Side-chain replacements in a minibinder against a Nudix hydrolase domain-containing protein

The target is a Nudix hydrolase domain-containing protein from Burkholderiaceae.

Target sequence: MKWPSSFSGSKIALFWRREILAYRRDDKPTIPFPGLWDLPEGGREGDETPEECVFREVFEEFGICLSPDRIYWSKLYSATSPNGQPQCFFAGWLTDADVAAIRFGDEGQTWAFMDVDAYLRHPEAIKALQHRVAEFLESHAARLTE

Starting binder sequence: MERGIPFTIAFPHIGLDELLRILRELAKSKDEGLRRLAEAEIRRIEEIKREIRERYGENAKGNAFAQINVYRDEKGRAGMVMILDVDEDVEER

Predicted starting complex, target first:
């Protein structure tokens, strides 16, 4: 995929078997989407590519050295603020070994592997992310049965 | 808008003209920060509409998934996030 020269950050839908890895945002009124289920993400640092950004964030959040061959899909989404930079969204699958290696960073967030259908229907998940995950699955649903 | 902050609202399928009407209501807020944020989003949507019309013709409308979260940061300043996924296949609804 050809990435823009500028981007604000990367986010990733990480699946394991039929589950998706999500975390619960801090329930602070001073941040957007407080207390809702979110997906692994991070802001761009330095000159990193969108892939380098998302792999760094996955390592920082979960201790996983994610192999590039875990990624099956990527898409560019518009900025979340006016005059902002676009966001890069990735989707891929973890192996059993990846999941066994998970270690949490010092972020203080509650995380879970959640059944994908439960995630897509969850009343306390960020709806835009449910929409993006559903978009991915419309073109990749066969991977849930592999 | 003069409702309590924070709030969030999602539009699973909304025409860009309808989204503009909603943003114009936010741009009437007594809070100057929220007015400026809403006005900037209006300009973004107007540019997207212009690009759609240039690509697909003057009668093309455009639809999107939109989710808006309005909040106050730790300094009491208004914040706004709008997640916007515009449909590439644009026909009037």
């Amino acid at each position: 995929m050809k990435w823009p020269s500028s981007f604000s950050g990367s986010k990733i839908a990480l699946f394991w078997r039929r589950e998706i890895l999500a975390y619960r945002r801090d329930d602070k009124p001073t941040i957007p989407f407080p207390g809702l289920w979110d997906l692994p993400e991070g802001g761009r640092e330095g000159d990193e590519t969108p892939e380098e950004c998302v792999f760094r964030e996955v390592f920082e959040e979960f201790g996983i050295c994610l192999s590039p061959d875990r990624i099956y899909w990527s898409k560019l989404y518009s900025a979340t603020s006016p005059n902002g930079q676009p966001q890069c969204f990735f989707a891929g699958w973890l192996t059993d070994a990846d999941v066994a290696a998970i270690r949490f960073g010092d972020e203080g967030q509650t995380w879970a592997f959640m059944d994908v259908d439960a995630y897509l229907r969850h009343p306390e998940a960020i709806k835009a992310l449910q929409h993006r995950v559903a978009e991915f699955l419309e073109s990749h649903a066969a991977r849930l049965t592999e | 808008m003069e409702r309590g902050i924070p709030f969030t609202i999602a539009f699973p399928h909304i025409g860009l003209d309808e989204l503009l009407r909603i943003l114009r209501e936010l741009a009437k807020s007594k809070d100057e920060g929220l007015r400026r944020l809403a006005e900037a989003e209006i300009r973004r949507i107007e540019e997207i509409k212009r690009e759609i019309r240039e690509r697909y013709g003057e009668n093309a409308k455009g639809n999107a998934f939109a989710q808006i979260n309005v909040y106050r940061d730790e300094k009491g300043r208004a914040g706004m996030v709008m997640i916007l996924d515009v449909d590439e296949d644009v026909e009037e609804r």

All structures and outcomes here come from computation, and none is an experimental measurement.

1. What does Q67T do in the binder's second strand? Prediction: The candidate ranks lower than the starting design and is set aside. Q67 lies against target F33 and K127 and hydrogen-bonds to the backbone of K127 and A128. The shorter threonine reaches only F33, and binder V81 also loses contact with target T80. A small polar side chain may fit poorly here because it gives up the hydrogen bonds and offers little nonpolar surface in return.

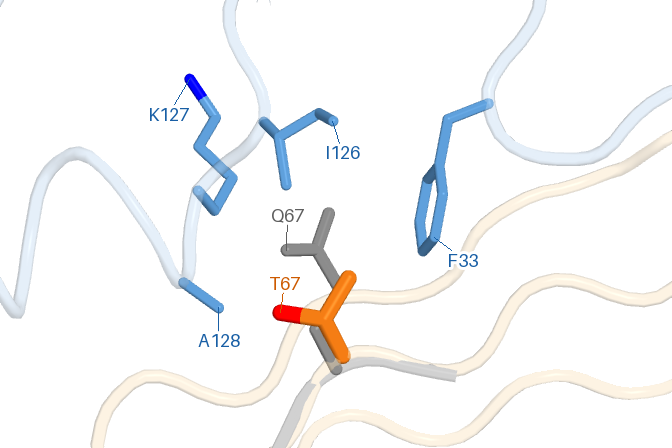
Q67T with target F33, I126, K127 and A128, showing the old side chain in gray, the new one in orange and target residues in blue. Each close-up shows one of several predicted models, with close polar atoms joined by dashes; the text counts only contacts that most of the models share.

2. How do F65N and R72S, both in the second strand, fare together? Prediction: Modelled binding is essentially unchanged, so the starting design stays. Binder F65 rests on target K127, A128 and H131. Asparagine loses K127 but keeps the other two, adding hydrogen bonds to H131 and the A128 backbone, which may compensate for the missing ring. Binder position 72 only grazes target P29 and T30 with either side chain.

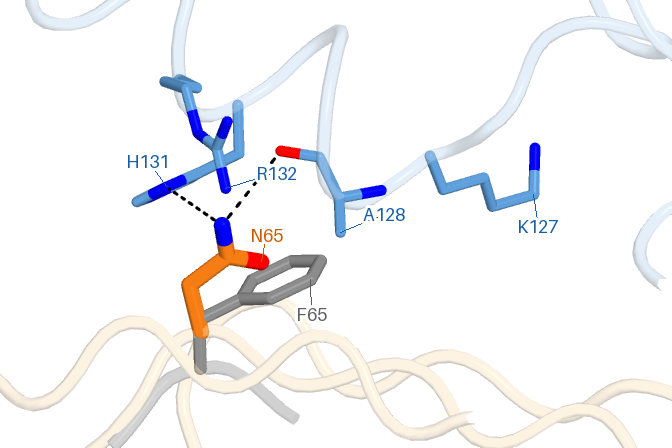
F65N beside target K127, A128, H131 and R132.

3. What follows from R72Q in the second strand with E74R in the adjoining loop? Prediction: The modelled interface deteriorates sharply, and neither replacement is kept. Beforehand, binder R72 skims target P29 and T30, while E74 sits against T30. The candidate cannot be placed reliably on the target, so there are no new contacts to explain the decline, and the two replacements cannot be judged separately.

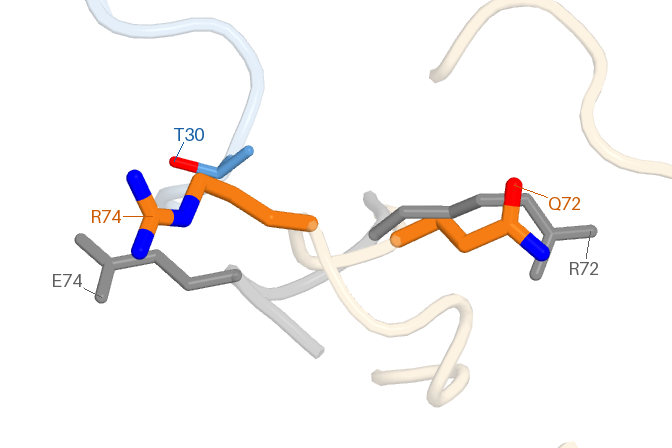
R72Q and E74R with target T30.

4. What is the effect of I83M in the binder's third strand? Prediction: It is expected to enhance affinity, and this candidate becomes the best design so far. Isoleucine touches target F33 and A128. Methionine keeps both and extends to I126 and L129, while binder D85 gains contact with target H131. The longer, unbranched side chain probably follows this hydrophobic surface more closely than isoleucine can.

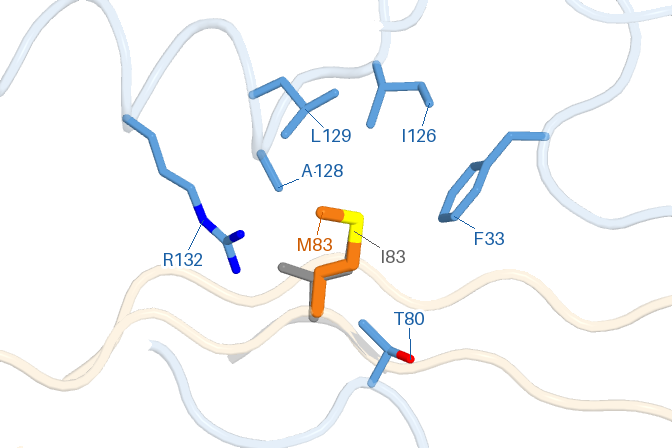
I83M among target F33, T80, I126, A128, L129 and R132.

5. With M83 in place, what does Y71W do in the second strand? Prediction: The candidate ranks about level with the best design so far, and Y71 stays. Both rings lie along target T30, I31 and P32. Tryptophan adds a hydrogen bond to the T30 backbone, but binder R44 loses one to target S78 and binder V81 parts from target P32. The gain and losses may offset each other.

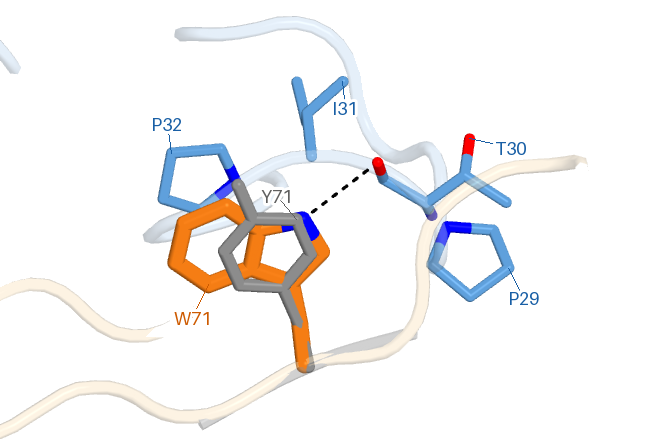
Y71W along target P29, T30, I31 and P32.

6. How does the design respond to F65V in the second strand? Prediction: Expected affinity is greatly reduced, so F65 is retained. Of the phenylalanine's target partners, K127, A128 and H131, valine keeps only H131. Binder A40 and E41 also leave target P82, and binder R44 loses its bond to target S78. New contacts, from binder R44 to target G84 and a salt bridge from binder D85 to target K75, do not make up the difference. Valine seems to offer neither a ring's reach nor asparagine's hydrogen bonds.

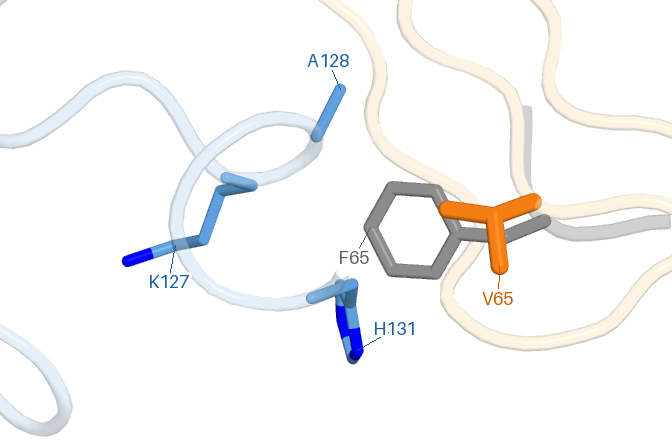
F65V near target K127, A128 and H131.

7. What happens with I9E in the first strand and G79Q in the third? Prediction: The candidate ranks higher, and both replacements join M83 in the best design so far. Neither position makes lasting contact with the target before or after, and binder R44 loses its hydrogen bond to target S78. The contacts therefore do not explain the gain, and neither replacement can be credited alone.

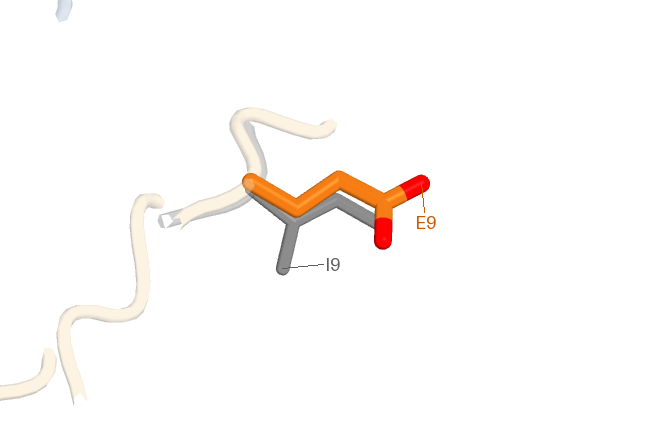
I9E on the binder, with no target residue near enough to be drawn.

8. What comes of pairing A40L in the second helix with D85E in the third strand? Prediction: Computed binding stays about the same, and the pair is dropped. Leucine touches target P82 as alanine does. Binder D85 contacts target Y77, H131 and R132, with a hydrogen bond to H131 and a salt bridge to R132. The longer glutamate keeps Y77 and the hydrogen bond, but pairs with target K75 instead and approaches the like charge of target E135. One salt bridge may simply stand in for another.

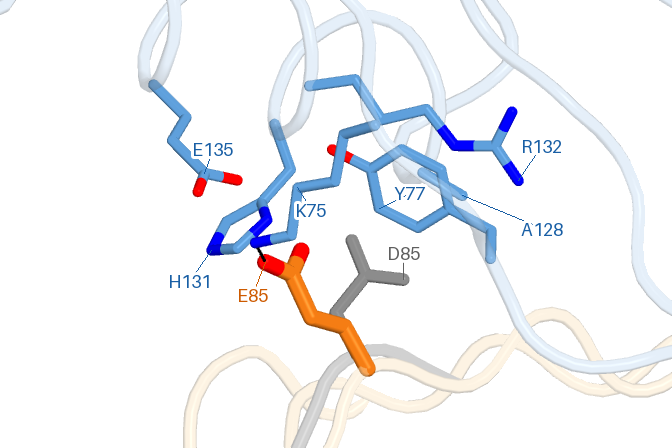
D85E with target K75, Y77, A128, H131, R132 and E135.

9. How does Q67E in the second strand compare with the best design so far? Prediction: It ranks much the same and is not adopted. Glutamate, close to glutamine in shape, preserves the contacts with target F33 and K127 and the hydrogen bonds to the K127 and A128 backbone. It also touches target I126, and binder T8 meets target F33. The site appears to tolerate a negative charge without rewarding it.

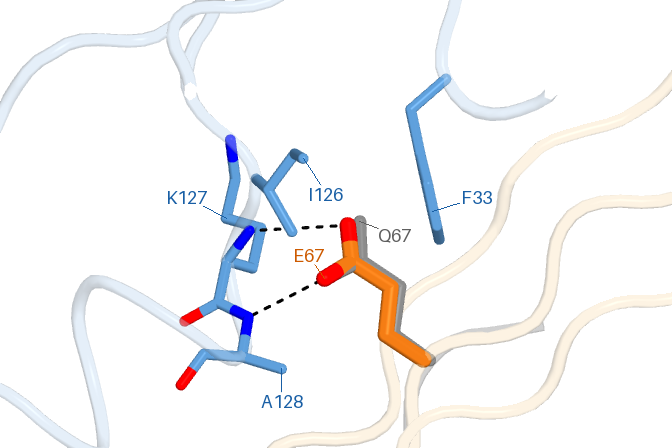
Q67E facing target F33, I126, K127 and A128.

10. What does N69A do in the second strand? Prediction: The modelled interface improves, and A69 is carried forward with E9, Q79 and M83. Asparagine touches target P32 and F33 and hydrogen-bonds to the F33 backbone. Alanine keeps only the packing against F33, which binder T8 now touches too. A small nonpolar group may let this ring settle against the binder's strands, and the lost bond may have been worth little, since a polar group must shed water to form one.

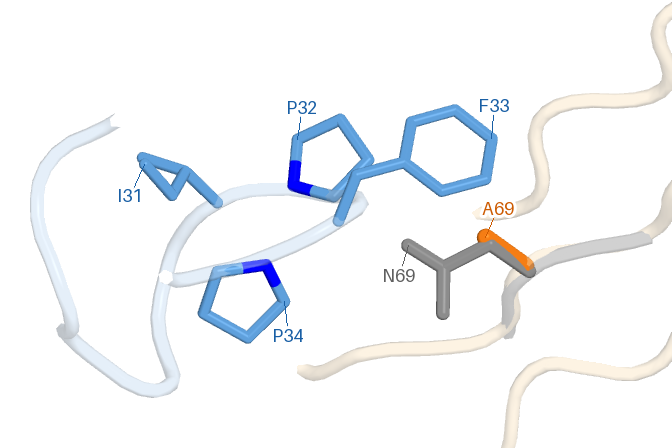
N69A next to target I31, P32, F33 and P34.

11. How does Y71W fare now that A69 lies nearby on the same strand? Prediction: Modelled binding is again about unchanged, and tyrosine remains. Tryptophan covers the same target residues, T30, I31 and P32, and adds a hydrogen bond to the T30 backbone, while binder V81 again loses target P32. Either aromatic ring seems adequate for this target loop.

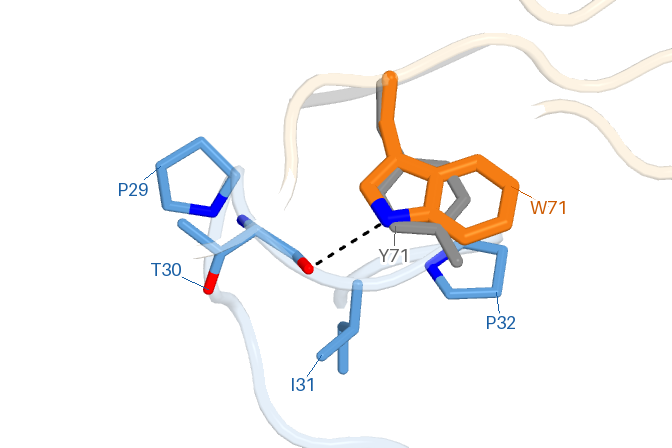
Y71W in the A69 design, with target P29, T30, I31 and P32.

12. What is the result of D85Q in the third strand? Prediction: Expected affinity holds roughly steady, and D85 stays. Glutamine keeps the contact with target Y77 but gives up aspartate's hydrogen bond to H131 and salt bridge with R132, bonding to target E135 instead. Binder V81 also loses target T80. A negative charge thus appears dispensable here, perhaps because the target offers several polar partners.

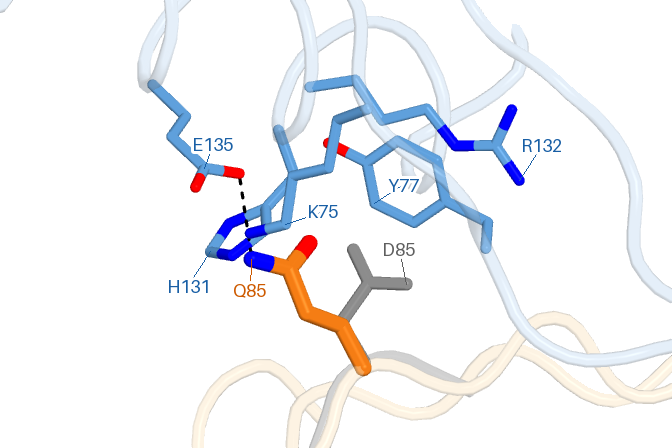
D85Q among target K75, Y77, H131, R132 and E135.

13. What do E41P in the second helix and Q67W in the second strand do together? Prediction: The pair is predicted to diminish binding severely and is discarded. Tryptophan spreads over target F33, L36, I126, K127 and A128 but lacks glutamine's bonds to the backbone. Proline loses E41's contact with target P82. Binder T8 also leaves target F33, and binder R44 no longer bonds to target A79. Proline may distort the helix, or tryptophan may crowd its site, but their effects cannot be separated.

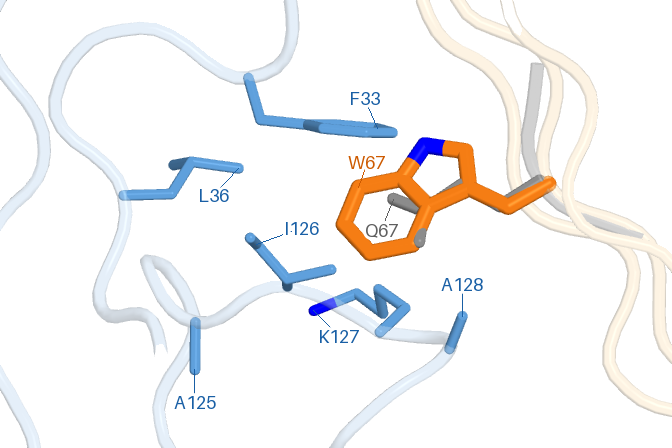
Q67W with target F33, L36, A125, I126, K127 and A128.

14. What about Q67R on its own? Prediction: The candidate ranks far lower, and Q67 is retained. Glutamine fits against target F33, K127 and the A128 backbone, whereas the arginine design has no dependable bound arrangement to inspect. Arginine's length, or its positive charge near target K127, could be responsible, though no modelled contacts confirm this.

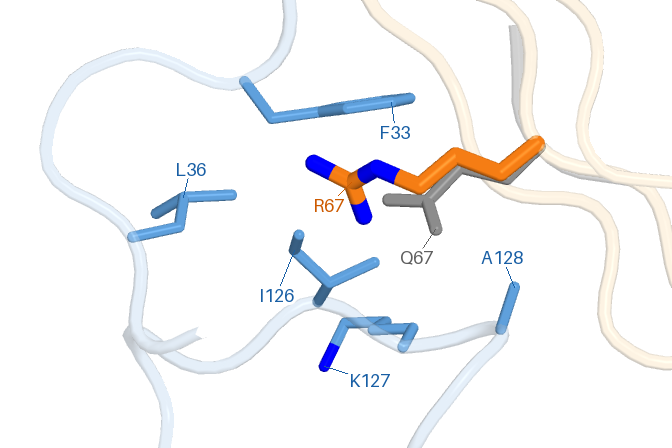
Q67R with target F33, L36, I126, K127 and A128.

15. How does the design take Q67M with D73A, both in the second strand? Prediction: Computed binding is sharply reduced, and both replacements are rejected. In the best design so far, Q67 bonds to the target backbone at K127 and A128, and binder D73 only brushes target T30. The candidate's position on the target is uncertain, so contacts offer no explanation, and methionine cannot be blamed alone.

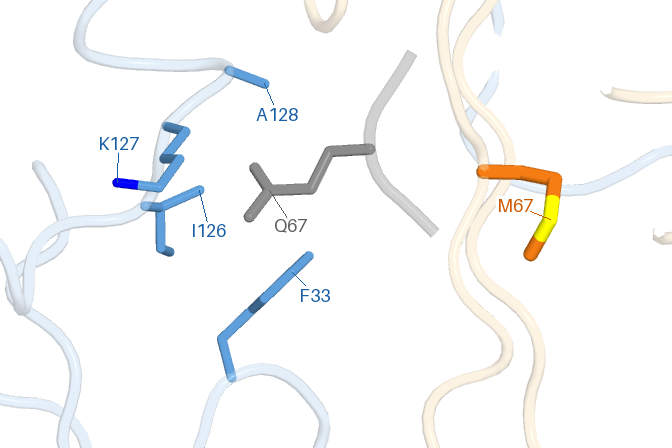
Q67M laid onto the earlier design's pose, with target F33, I126, K127 and A128.

16. What does Q67V do at the same strand position? Prediction: The modelled interface is about as good as before, and Q67 stays. Valine rests on target F33 and A128, without glutamine's packing against K127 or its bonds to the backbone. Those bonds are therefore not essential in this design. Nonpolar contact may compensate in a way that the similarly shaped threonine does not, although Q67T is made in a different background, the starting design.

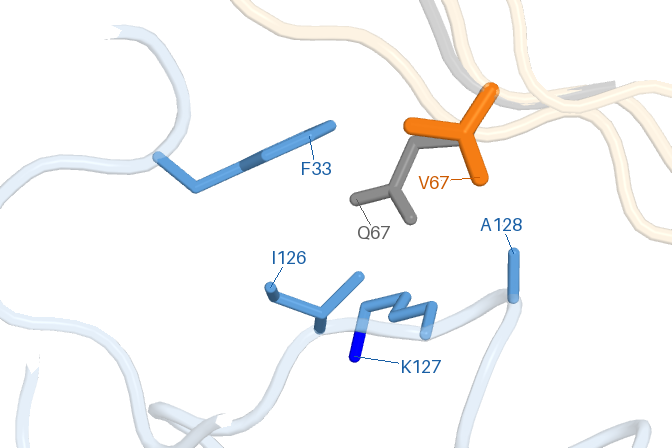
Q67V beside target F33, I126, K127 and A128.

17. What is the effect of R44Q in the second helix? Prediction: The ranking hardly moves, so R44 is kept. Arginine hydrogen-bonds to the backbone of target A79, while the shorter glutamine makes only glancing contact with S78 and A79. That bond seems to add little to predicted binding.

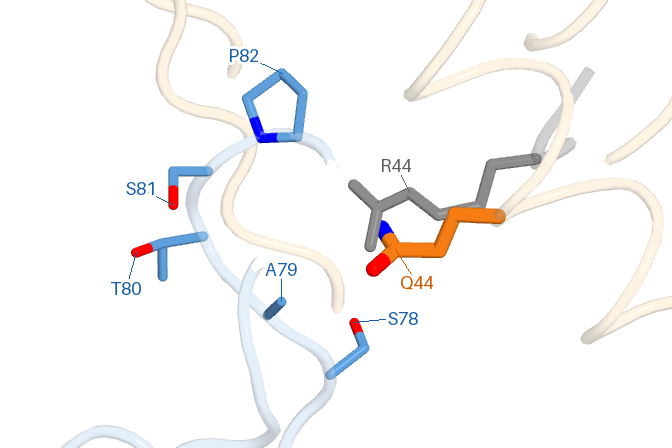
R44Q near target S78, A79, T80, S81 and P82.

18. How do A40M in the second helix and M82W in the third strand fare? Prediction: They are expected to reduce affinity and are not kept. Alanine's packing against target P82 gives way to faint methionine contacts with P82 and N83. Binder M82 shares a backbone-to-backbone hydrogen bond with target T80, whereas tryptophan scarcely meets A79 and T80. Binder V81 loses T80 as well. Added bulk at either position may hold this target loop away from the binder.

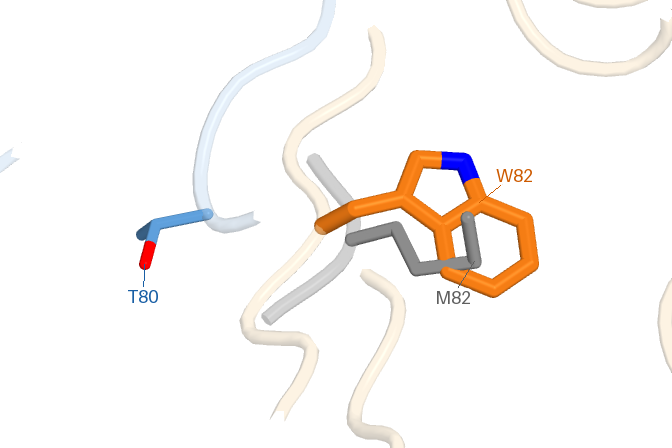
M82W opposite target T80.

The best design overall carries I9E, N69A, G79Q and I83M. It ranks far higher than the starting design, and its interface is predicted with confidence.

Final binder sequence: MERGIPFTEAFPHIGLDELLRILRELAKSKDEGLRRLAEAEIRRIEEIKREIRERYGENAKGNAFAQIAVYRDEKGRAQMVMMLDVDEDVEER

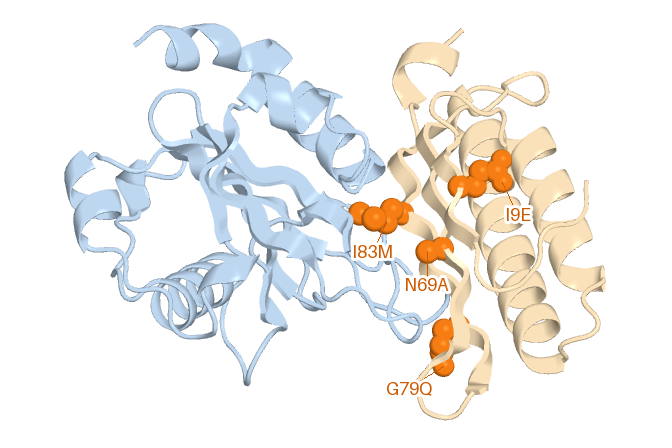
The whole final complex, with the target in pale blue, the binder in pale orange and side chains that differ from the start as orange spheres.

The predictions favor a binder whose strands cover target F33 and the surface around A128 with well-fitted, largely nonpolar side chains. At binder position 83, flexible methionine is preferred to isoleucine, and at 69, small alanine is preferred to asparagine. Position 65 suits phenylalanine against target K127, A128 and H131, though a hydrogen-bonding asparagine is tolerated alongside R72S. Position 67 accepts glutamine, glutamate or valine, and position 71 accepts tyrosine or tryptophan against target T30 to P32. Binder E9 and Q79 are favored as a pair, for reasons the contacts do not reveal.

The favored design also keeps backbone hydrogen bonds from binder M82 and L84 to target T80 and S78, with binder A40 and E41 against target P82. Nearby polar side chains are more forgiving: glutamine can replace binder R44 or D85 with little predicted change.

The predictions argue against valine at binder position 65 and threonine or arginine at 67. They also disfavor R72Q with E74R, E41P with Q67W, Q67M with D73A, and A40M with M82W, without showing which member of each pair is responsible. Overall, they favor side chains that fit the available space over extra bulk or an extra hydrogen bond.